# A helical minibinder on the strands of a staphylococcal IsaB protein

The surface this binder covers is a stretch of β-strands, where aromatic and polar side chains lie together, bordered by loops rich in charge. It belongs to an immunodominant staphylococcal antigen IsaB family protein from Staphylococcus agnetis. The binder, 79 residues long, lays its first and third helices against it.

Target sequence: MHKFTAVFLLNSVLLGYFTEDRVKANEVSSTYLENKLESEKMYNFVGNASKKATFIINKEFIDSLDNGKLRFNGYIIKQNTNSDVEYKKVFDSQVIAISNNKAKSISFYINDELVSLSDVKKVYNKDKLKHIPYTNEDARYPEDGAYIYKGDKIYLQFEVSNNYLTFVTLGSPETE

Starting binder: MSEETEEALEEILVDALLFFFELKSRYKKQGRPKEESRRVFREYVERTVAEVRENFDLPPERMERFERHLQVLLSAQMR

A model of the two together, with the target as the first chain:
Amino acid sequence: MHKFTAVFLLNSVLLGYFTEDRVKANEVSSTYLENKLESEKMYNFVGNASKKATFIINKEFIDSLDNGKLRFNGYIIKQNTNSDVEYKKVFDSQVIAISNNKAKSISFYINDELVSLSDVKKVYNKDKLKHIPYTNEDARYPEDGAYIYKGDKIYLQFEVSNNYLTFVTLGSPETE
Amino acid sequence: MSEETEEALEEILVDALLFFFELKSRYKKQGRPKEESRRVFREYVERTVAEVRENFDLPPERMERFERHLQVLLSAQMR
Repeated sequence: MHKFTAVFLLNSVLLGYFTEDRVKANEVSSTYLENKLESEKMYNFVGNASKKATFIINKEFIDSLDNGKLRFNGYIIKQNTNSDVEYKKVFDSQVIAISNNKAKSISFYINDELVSLSDVKKVYNKDKLKHIPYTNEDARYPEDGAYIYKGDKIYLQFEVSNNYLTFVTLGSPETE
Repeated sequence: MSEETEEALEEILVDALLFFFELKSRYKKQGRPKEESRRVFREYVERTVAEVRENFDLPPERMERFERHLQVLLSAQMR
């Protein structure tokens, strides 16, 4: 178990850093009411995404990429910003946070073969789905590589290996 | 494979993801070339794979799948 210790201690320090001041009690009552009203109109996901990744092919989720009405582990996506960021882990998601409720991007793994590229192509508009093949030795299939769905409000990028989604990013981690 | 083993492997992947973004951010702020962060991350991935292979004794197919997830991050780093 020593192999975890060096990596975990580094990453655990980072994770411990963000858990201490995540919620402020004195702002809860007003924020609660606003969030309740907004959540009735928003697609809302809370939890570990890696084993619940089938939401990616849900129509209401896909619609949220175009209309921007998405809340993911407490965050709204604001991808086109030059704001300073903080790196946080929320459940099994990596969040590039702008504030306590806004994120530039959110990323997570899909550990199992829960969502295939075929599943995605059945429900996503193929004209808005850009494929960036792996260069050289990493490609096992011609369709492997990165895919970018350019939602009108929120980009969705995912990596495909062996015809299955493996890594997903909501928003954009890099500033243009 | 035990659920505990799968949970540990998932944490290793999430930790690699956090390191990947922190490394990119740090090198960008320092004005360092992308090639340097790629090399540092590759070394991290190689060490992680070696440690998992030695300490988890995974079936070969499961080990290959774990390596492929980390390879996806390496491929993303090259972009």

Every structure and every verdict on binding here comes from computation, not from experiment. Each trial makes one or more substitutions in the current lead, the best design so far, and is compared with it. Substitutions always refer to the binder.

## Helix 3 and the charged rim

Trial 1 pairs E11I with R65H. Binder Glu11 only grazes target Lys89, while Arg65 forms a salt bridge with target Asp112. The variant is far less likely to bind, by the model, and the starting design stays. No reliable pose emerges, so there are no new contacts to read. Losing the salt bridge may matter, but either substitution could be responsible.

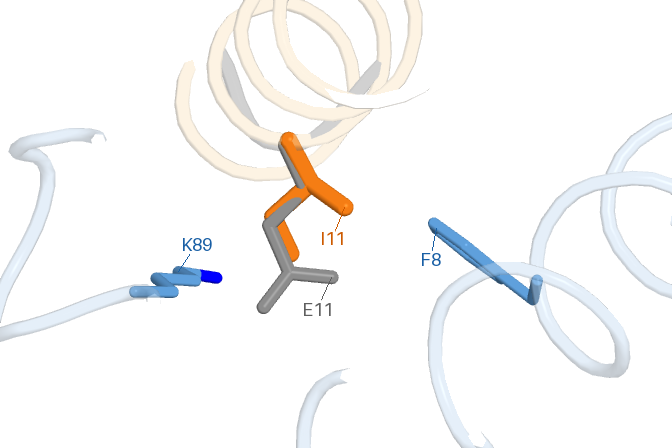
E11I near target Phe8 and Lys89, with the variant laid onto the earlier pose; the old side chain is gray, the new one orange and target residues blue. Dashes in these pictures mark polar contacts in a single prediction; some don't hold up in repeat predictions, and the text doesn't count them.

Trial 2 makes H69K in helix 3, where the histidine rests against target Thr166. Computed binding goes up sharply, and this becomes the current lead. Lys69 forms a salt bridge with target Asp112, lies against Tyr109 and makes hydrogen bonds involving the backbone at Tyr109 and Ile110. The pose shifts, and binder Asp15 pairs with target Lys89. Lysine's reach and positive charge probably suit this acidic loop better than a short, mostly neutral histidine.

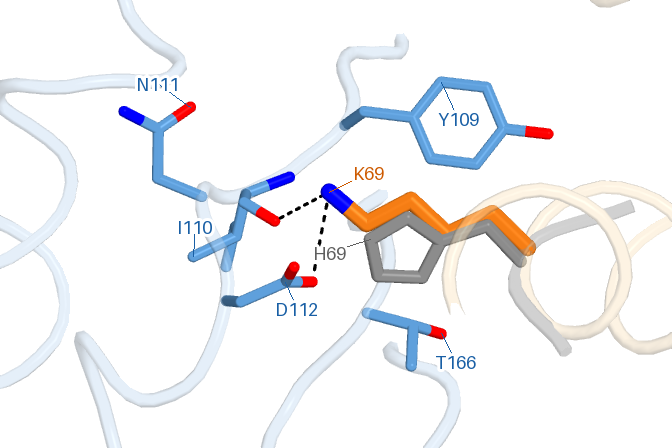
H69K with target Tyr109, Ile110, Asn111, Asp112 and Thr166.

Trial 3 combines E22Q and V72I. Binder Glu22 touches target Phe18 and Tyr87, and Val72 sits on target Glu159, Thr166 and Phe167. The pair scores below the current lead and is dropped. Gln22 keeps Tyr87, while Ile72 keeps Glu159 but trades Thr166 and Phe167 for Tyr134 and Ser161. The larger side chain may fit less well, though this trial alone cannot separate the substitutions.

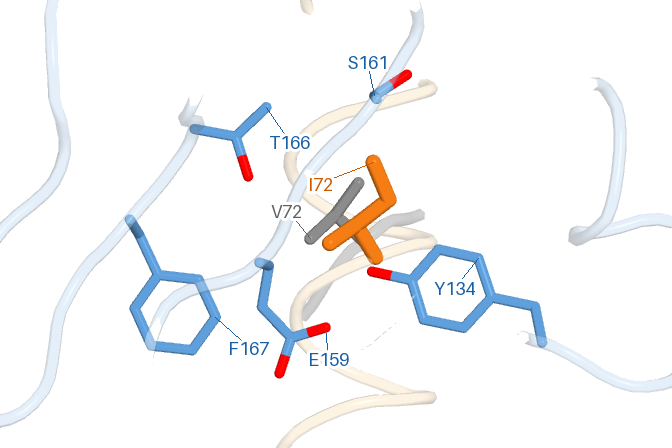
V72I with target Tyr134, Glu159, Ser161, Thr166 and Phe167.

## Outlying positions and the end of helix 3

Trial 4 takes E22Q alone, removing the charge from the residue beside target Phe18 and Tyr87. Computed binding is essentially unchanged, so the lead stays. Gln22 still leans on Tyr87. The charge seems dispensable, which points to V72I as the likely cost in trial 3.

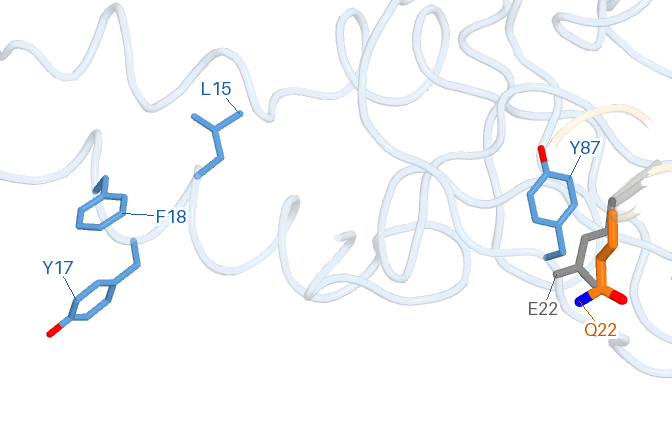
E22Q with target Leu15, Tyr17, Phe18 and Tyr87.

In trial 5, E51W replaces a helix 2 glutamate that just brushes target Val7. The variant scores level with the current lead and is not kept. Trp51 finds no consistent partner on the target, which probably explains why its bulk adds nothing.

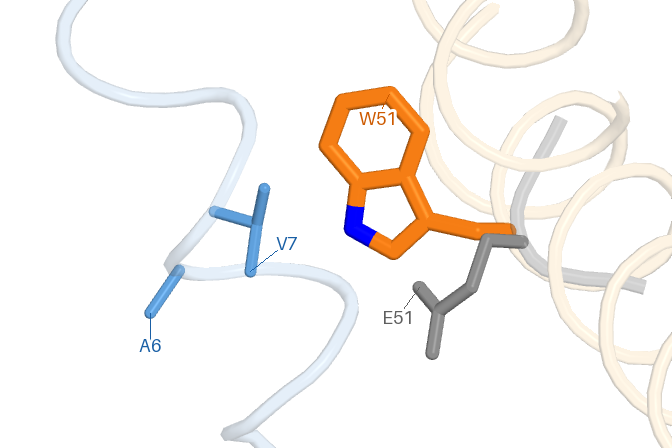
E51W near target Ala6 and Val7.

Trial 6 joins E22Q to S75A. Binder Glu22 lies by target Phe18 and Tyr87, while Ser75 touches target Tyr134 and hydrogen-bonds to Asp138. The modelled interface improves, and both substitutions are carried forward. Gln22 holds on to Tyr87, Ala75 nestles against Tyr134 and Asp138, and binder Arg68 gains a salt bridge with target Asp144. Since E22Q alone was neutral, S75A is the likely source of the gain. Alanine favors a helix and offers the tyrosine a nonpolar surface, which may outweigh the lost hydrogen bond.

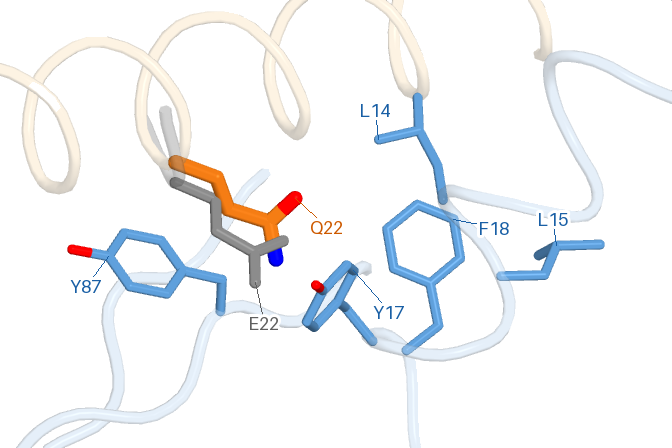
E22Q with target Leu14, Leu15, Tyr17, Phe18 and Tyr87.

Trial 7 enlarges two neighbors on helix 3 with V72L/A76W. Val72 contacts target Glu159 and Phe167, and Ala76 only just reaches the same residues. Computed binding falls steeply, and neither is kept. Leu72 moves to target Tyr134, Ser161 and Thr166, while Trp76 merely skims the strands. The pose shifts, and binder Asp15 loses target Lys89. The added bulk probably prevents the helix from seating as before, though the blame cannot be divided.

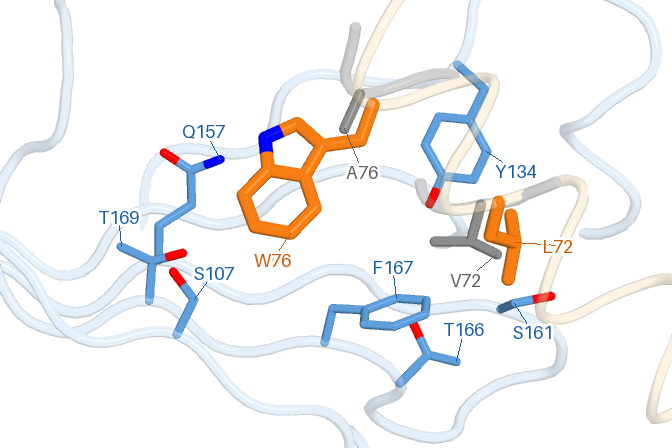
V72L/A76W with target Ser107, Tyr134, Gln157, Ser161, Thr166, Phe167 and Thr169.

## Helix 1 along the strands

Trial 8 tests V14H/F21L. Binder Val14 rests on target Lys89 and Asp92, and Phe21 spreads over target Tyr87, Gln94, Ile96, Ser107 and Pro173. By the model, the variant is about as likely to bind as the current lead, which stays. His14 keeps valine's partners and adds a backbone hydrogen bond with Gln94, while Leu21 makes only faint contact. The pose shifts, and gains may be offsetting losses, so neither substitution is shown to be neutral alone.

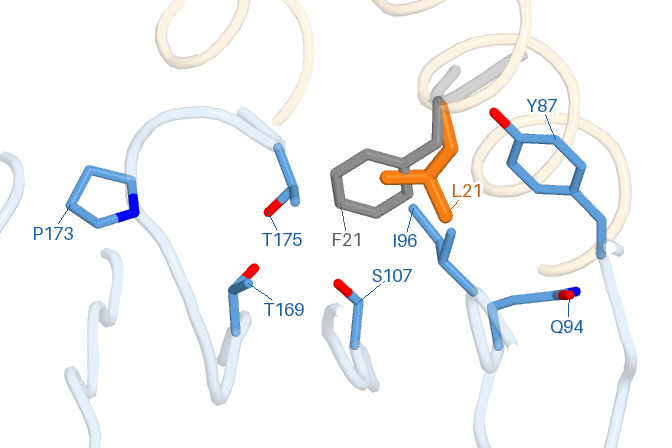
F21L with target Tyr87, Gln94, Ile96, Ser107 and Pro173.

Trial 9 introduces Q22H where the glutamine leans on target Tyr87. It scores far below the current lead and is discarded. His22 touches target Leu14 as well as Tyr87, but binder Asp15 loses its salt bridge with target Lys89, and Leu17 parts from target Phe108 and Tyr109. The ring may disturb how helix 1 sits, although its own contacts do not explain so large a drop.

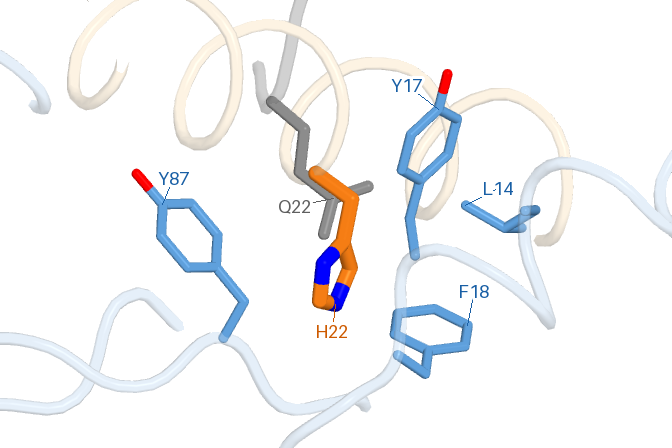
Q22H with target Leu14, Tyr17, Phe18 and Tyr87.

Trial 10 makes E11D, shortening a glutamate that now forms a salt bridge with target Lys89. The modelled interface holds steady, and the lead is unchanged. Asp11 makes the same bridge, presumably because the flexible lysine can meet either acid.

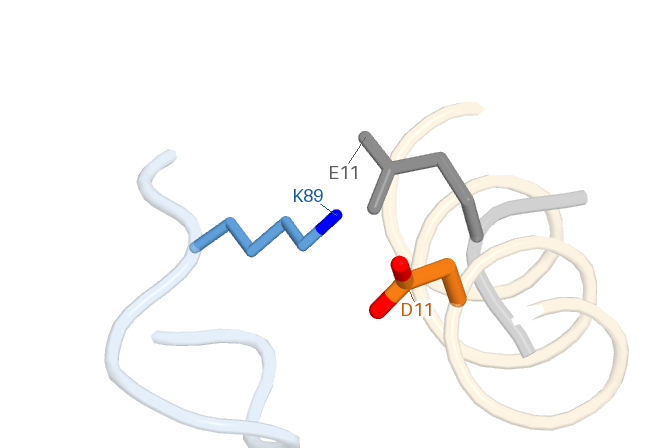
E11D with target Lys89.

Trial 11 couples F21N with R47Q. Binder Phe21 covers the target patch running from Tyr87 to Pro173, whereas Arg47 in helix 2 has no lasting target contact. Computed binding goes down, and both are dropped. Gln47 also stays clear of the target. Asn21 touches Tyr87 and hydrogen-bonds to Gln94, but gives up Ile96, Ser107 and Pro173 as the pose shifts. A small amide is probably a poor replacement for a broad nonpolar ring, though an effect of R47Q is not excluded.

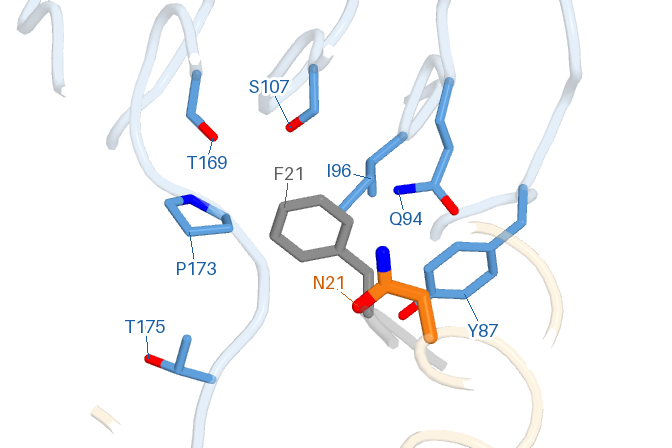
F21N with target Tyr87, Gln94, Ile96, Ser107 and Pro173.

Trial 12 brings V14I/E51Q. Binder Val14 lies against target Lys89 and Asp92, and Glu51 has no regular partner. This design is less likely to bind, by the model, and is set aside. Gln51 remains out of contact. Ile14 adds packing and a backbone hydrogen bond at target Gln94, but the binder's Asp15 loses Lys89 and its Phe21 loses Tyr87. Extra bulk at position 14 may displace its neighbors, although the substitution is not isolated.

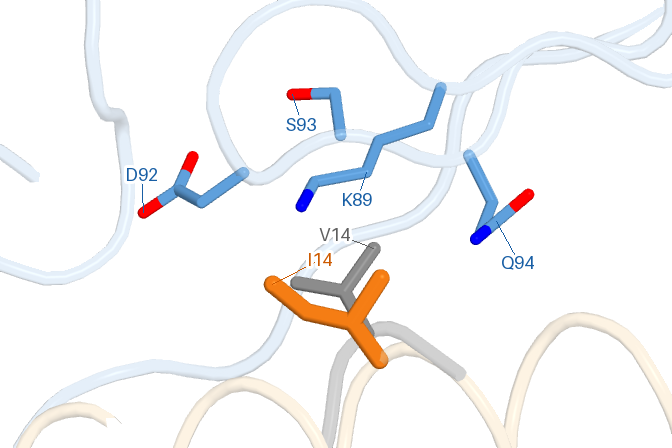
V14I with target Lys89, Asp92, Ser93 and Gln94.

In trial 13, L13Y/E51W changes the binder leucine that lies on target Tyr109, along with the unengaged Glu51. The modelled interface deteriorates severely, so the lead stays. Tyr13 still meets Tyr109 and Trp51 reaches target Lys3, but the pose shifts, and binder Glu11 and Asp15 both lose target Lys89. E51W was neutral in an earlier lead, making the larger tyrosine the likelier cause.

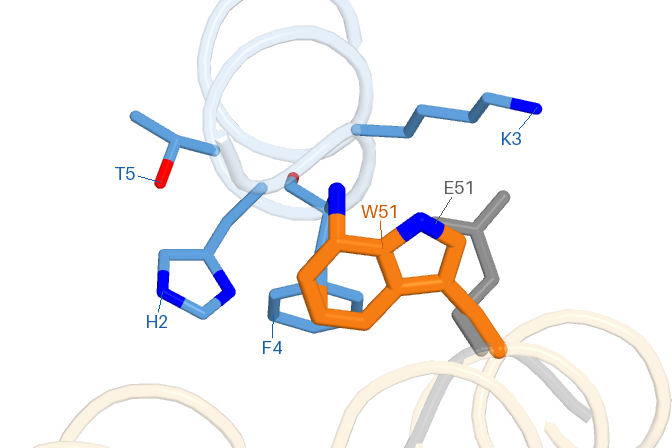
E51W near target His2, Lys3, Phe4 and Thr5, with the old binder laid onto the new pose.

## Across both binding helices

Trial 14 combines E10V and R65K. Binder Glu10 hardly reaches target Ser50, while Arg65 lies against target Asp112 and forms a salt bridge with it. The variant scores above the current lead and replaces it. Val10 settles against target Asp92. Lys65 still touches Asp112 but now pairs with Glu113, and binder Glu64 gains a bridge to target Arg140. Removing an acid near Asp92 may help, as may giving Lys65 and Lys69 separate acidic partners, but neither substitution is tested alone.

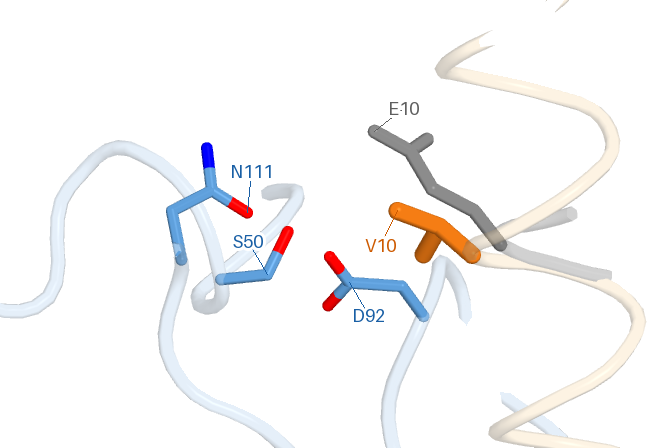
E10V with target Ser50, Asp92 and Asn111.

Trial 15 makes L17M, at a leucine seated on target Gln94, Ser107, Phe108 and Tyr109. Computed binding stays about the same, and leucine is retained. Met17 keeps those partners and adds target Phe167, which binder Val72 loses. A flexible nonpolar side chain of similar size apparently fills the space equally well.

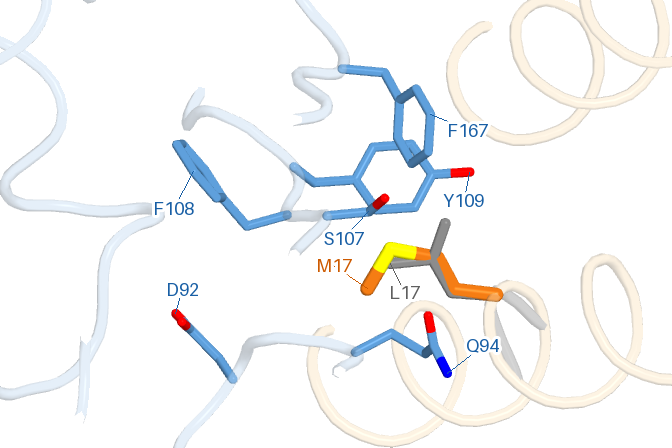
L17M with target Gln94, Ser107, Phe108, Tyr109 and Phe167, with the old binder laid onto the new pose.

Trial 16 tries V10P/Q22D, altering the binder residues that touch target Asp92 and Tyr87, respectively. The modelled interface deteriorates, and the pair is not kept. Pro10 has no persistent contact, and Asp22 scarcely reaches Tyr87. Both residues also suit the middle of a helix poorly, so lost packing or a less stable helix could explain the decline.

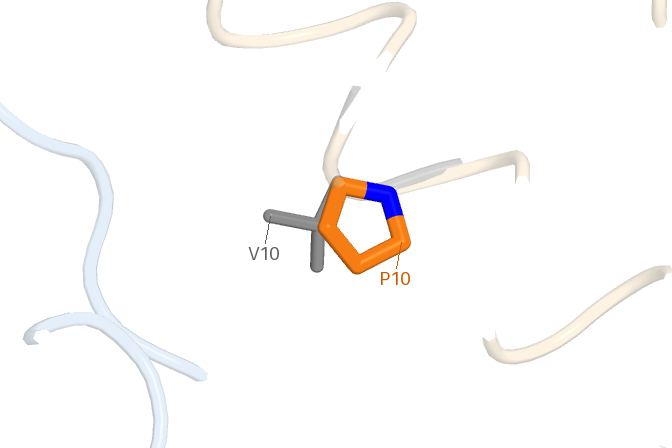
V10P, with the old binder laid onto the new pose and no target residue close enough to be drawn.

Trial 17 makes L13F/A75S. Binder Leu13 rests on target Tyr109, and Ala75 on target Tyr134. Computed binding goes down, leaving the lead in place. Ser75 regains its hydrogen bond to target Asp138, and Phe13 adds target Phe167, but binder Leu17 loses target Phe108 and Tyr109. The result fits both the earlier preference for alanine at 75 and the suspicion that a ring at 13 crowds the interface, without distinguishing them.

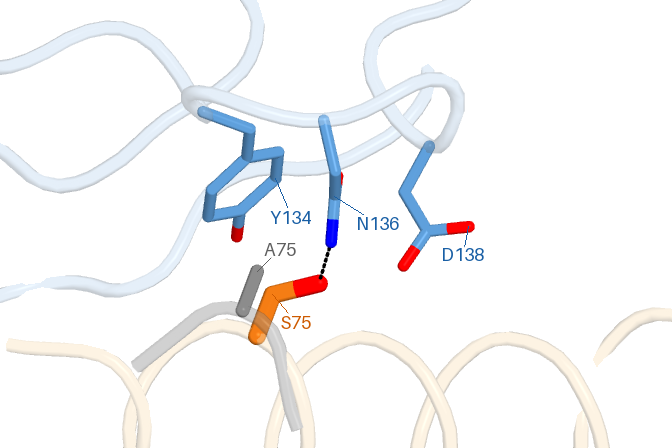
A75S with target Tyr134, Asn136 and Asp138.

Trial 18 pairs Q22D with R68H. Binder Gln22 touches target Tyr87. Arg68 forms a salt bridge with target Asp144, hydrogen-bonds to Ser161 and the Asp138 backbone, and lies against Arg140 despite their like charges. By the model, the variant is much less likely to bind, and it is dropped. Asp22 again barely reaches Tyr87, His68 retains only Ser161, and binder Glu64 loses Arg140. Histidine probably cannot span arginine's network, though Q22D may share the cost.

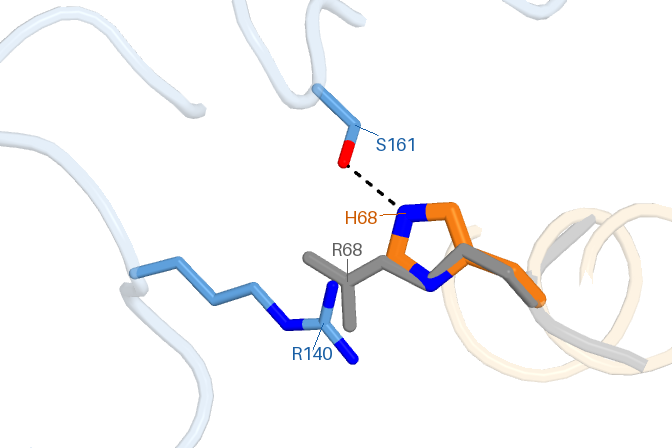
R68H with target Arg140 and Ser161, with the old binder laid onto the new pose.

## What this surface asks of a binder

The best design comes from trial 14 and carries E10V/E22Q/R65K/H69K/S75A. It scores far above the starting binder, and its interface is predicted with confidence.

Final binder: MSEETEEALVEILVDALLFFFQLKSRYKKQGRPKEESRRVFREYVERTVAEVRENFDLPPERMEKFERKLQVLLAAQMR

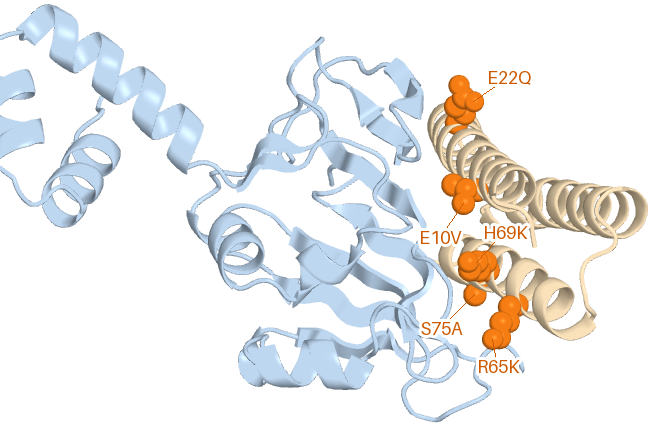
The whole final complex, with the target pale blue, the binder pale orange and the side chains that differ from the start as orange spheres.

On helix 1, the predictions favor a nonpolar stripe along the target's strands. Binder Leu13 and Leu17 meet target Tyr109, Val14 meets Lys89 and Asp92, and Leu18 and Phe21 cover Tyr87 and Gln94. Methionine also serves at position 17. Binder acids at 11 and 15 can pair with target Lys89, and Gln22 or Glu22 suits the edge by Tyr87.

On helix 3, they favor long, positively charged side chains facing the target's acidic loops. Lys69, paired with target Asp112, gives the clearest single gain. Binder Lys65 meets target Glu113 and Arg68 meets Asp144, while Glu64 complements target Arg140. Farther along, compact residues appear to fit best, with Val72 on target Phe167 and Ala75 on Tyr134.

The predictions argue against histidine at binder position 22. With less certainty, since these substitutions came in pairs, they also disfavor rings at 13, extra bulk at 72 and 76, proline at 10, a small polar residue at 21, aspartate at 22 and histidine at 65 or 68. Several lower-scoring variants add a local contact while losing others elsewhere, so a new side chain is best judged by how the whole binder sits.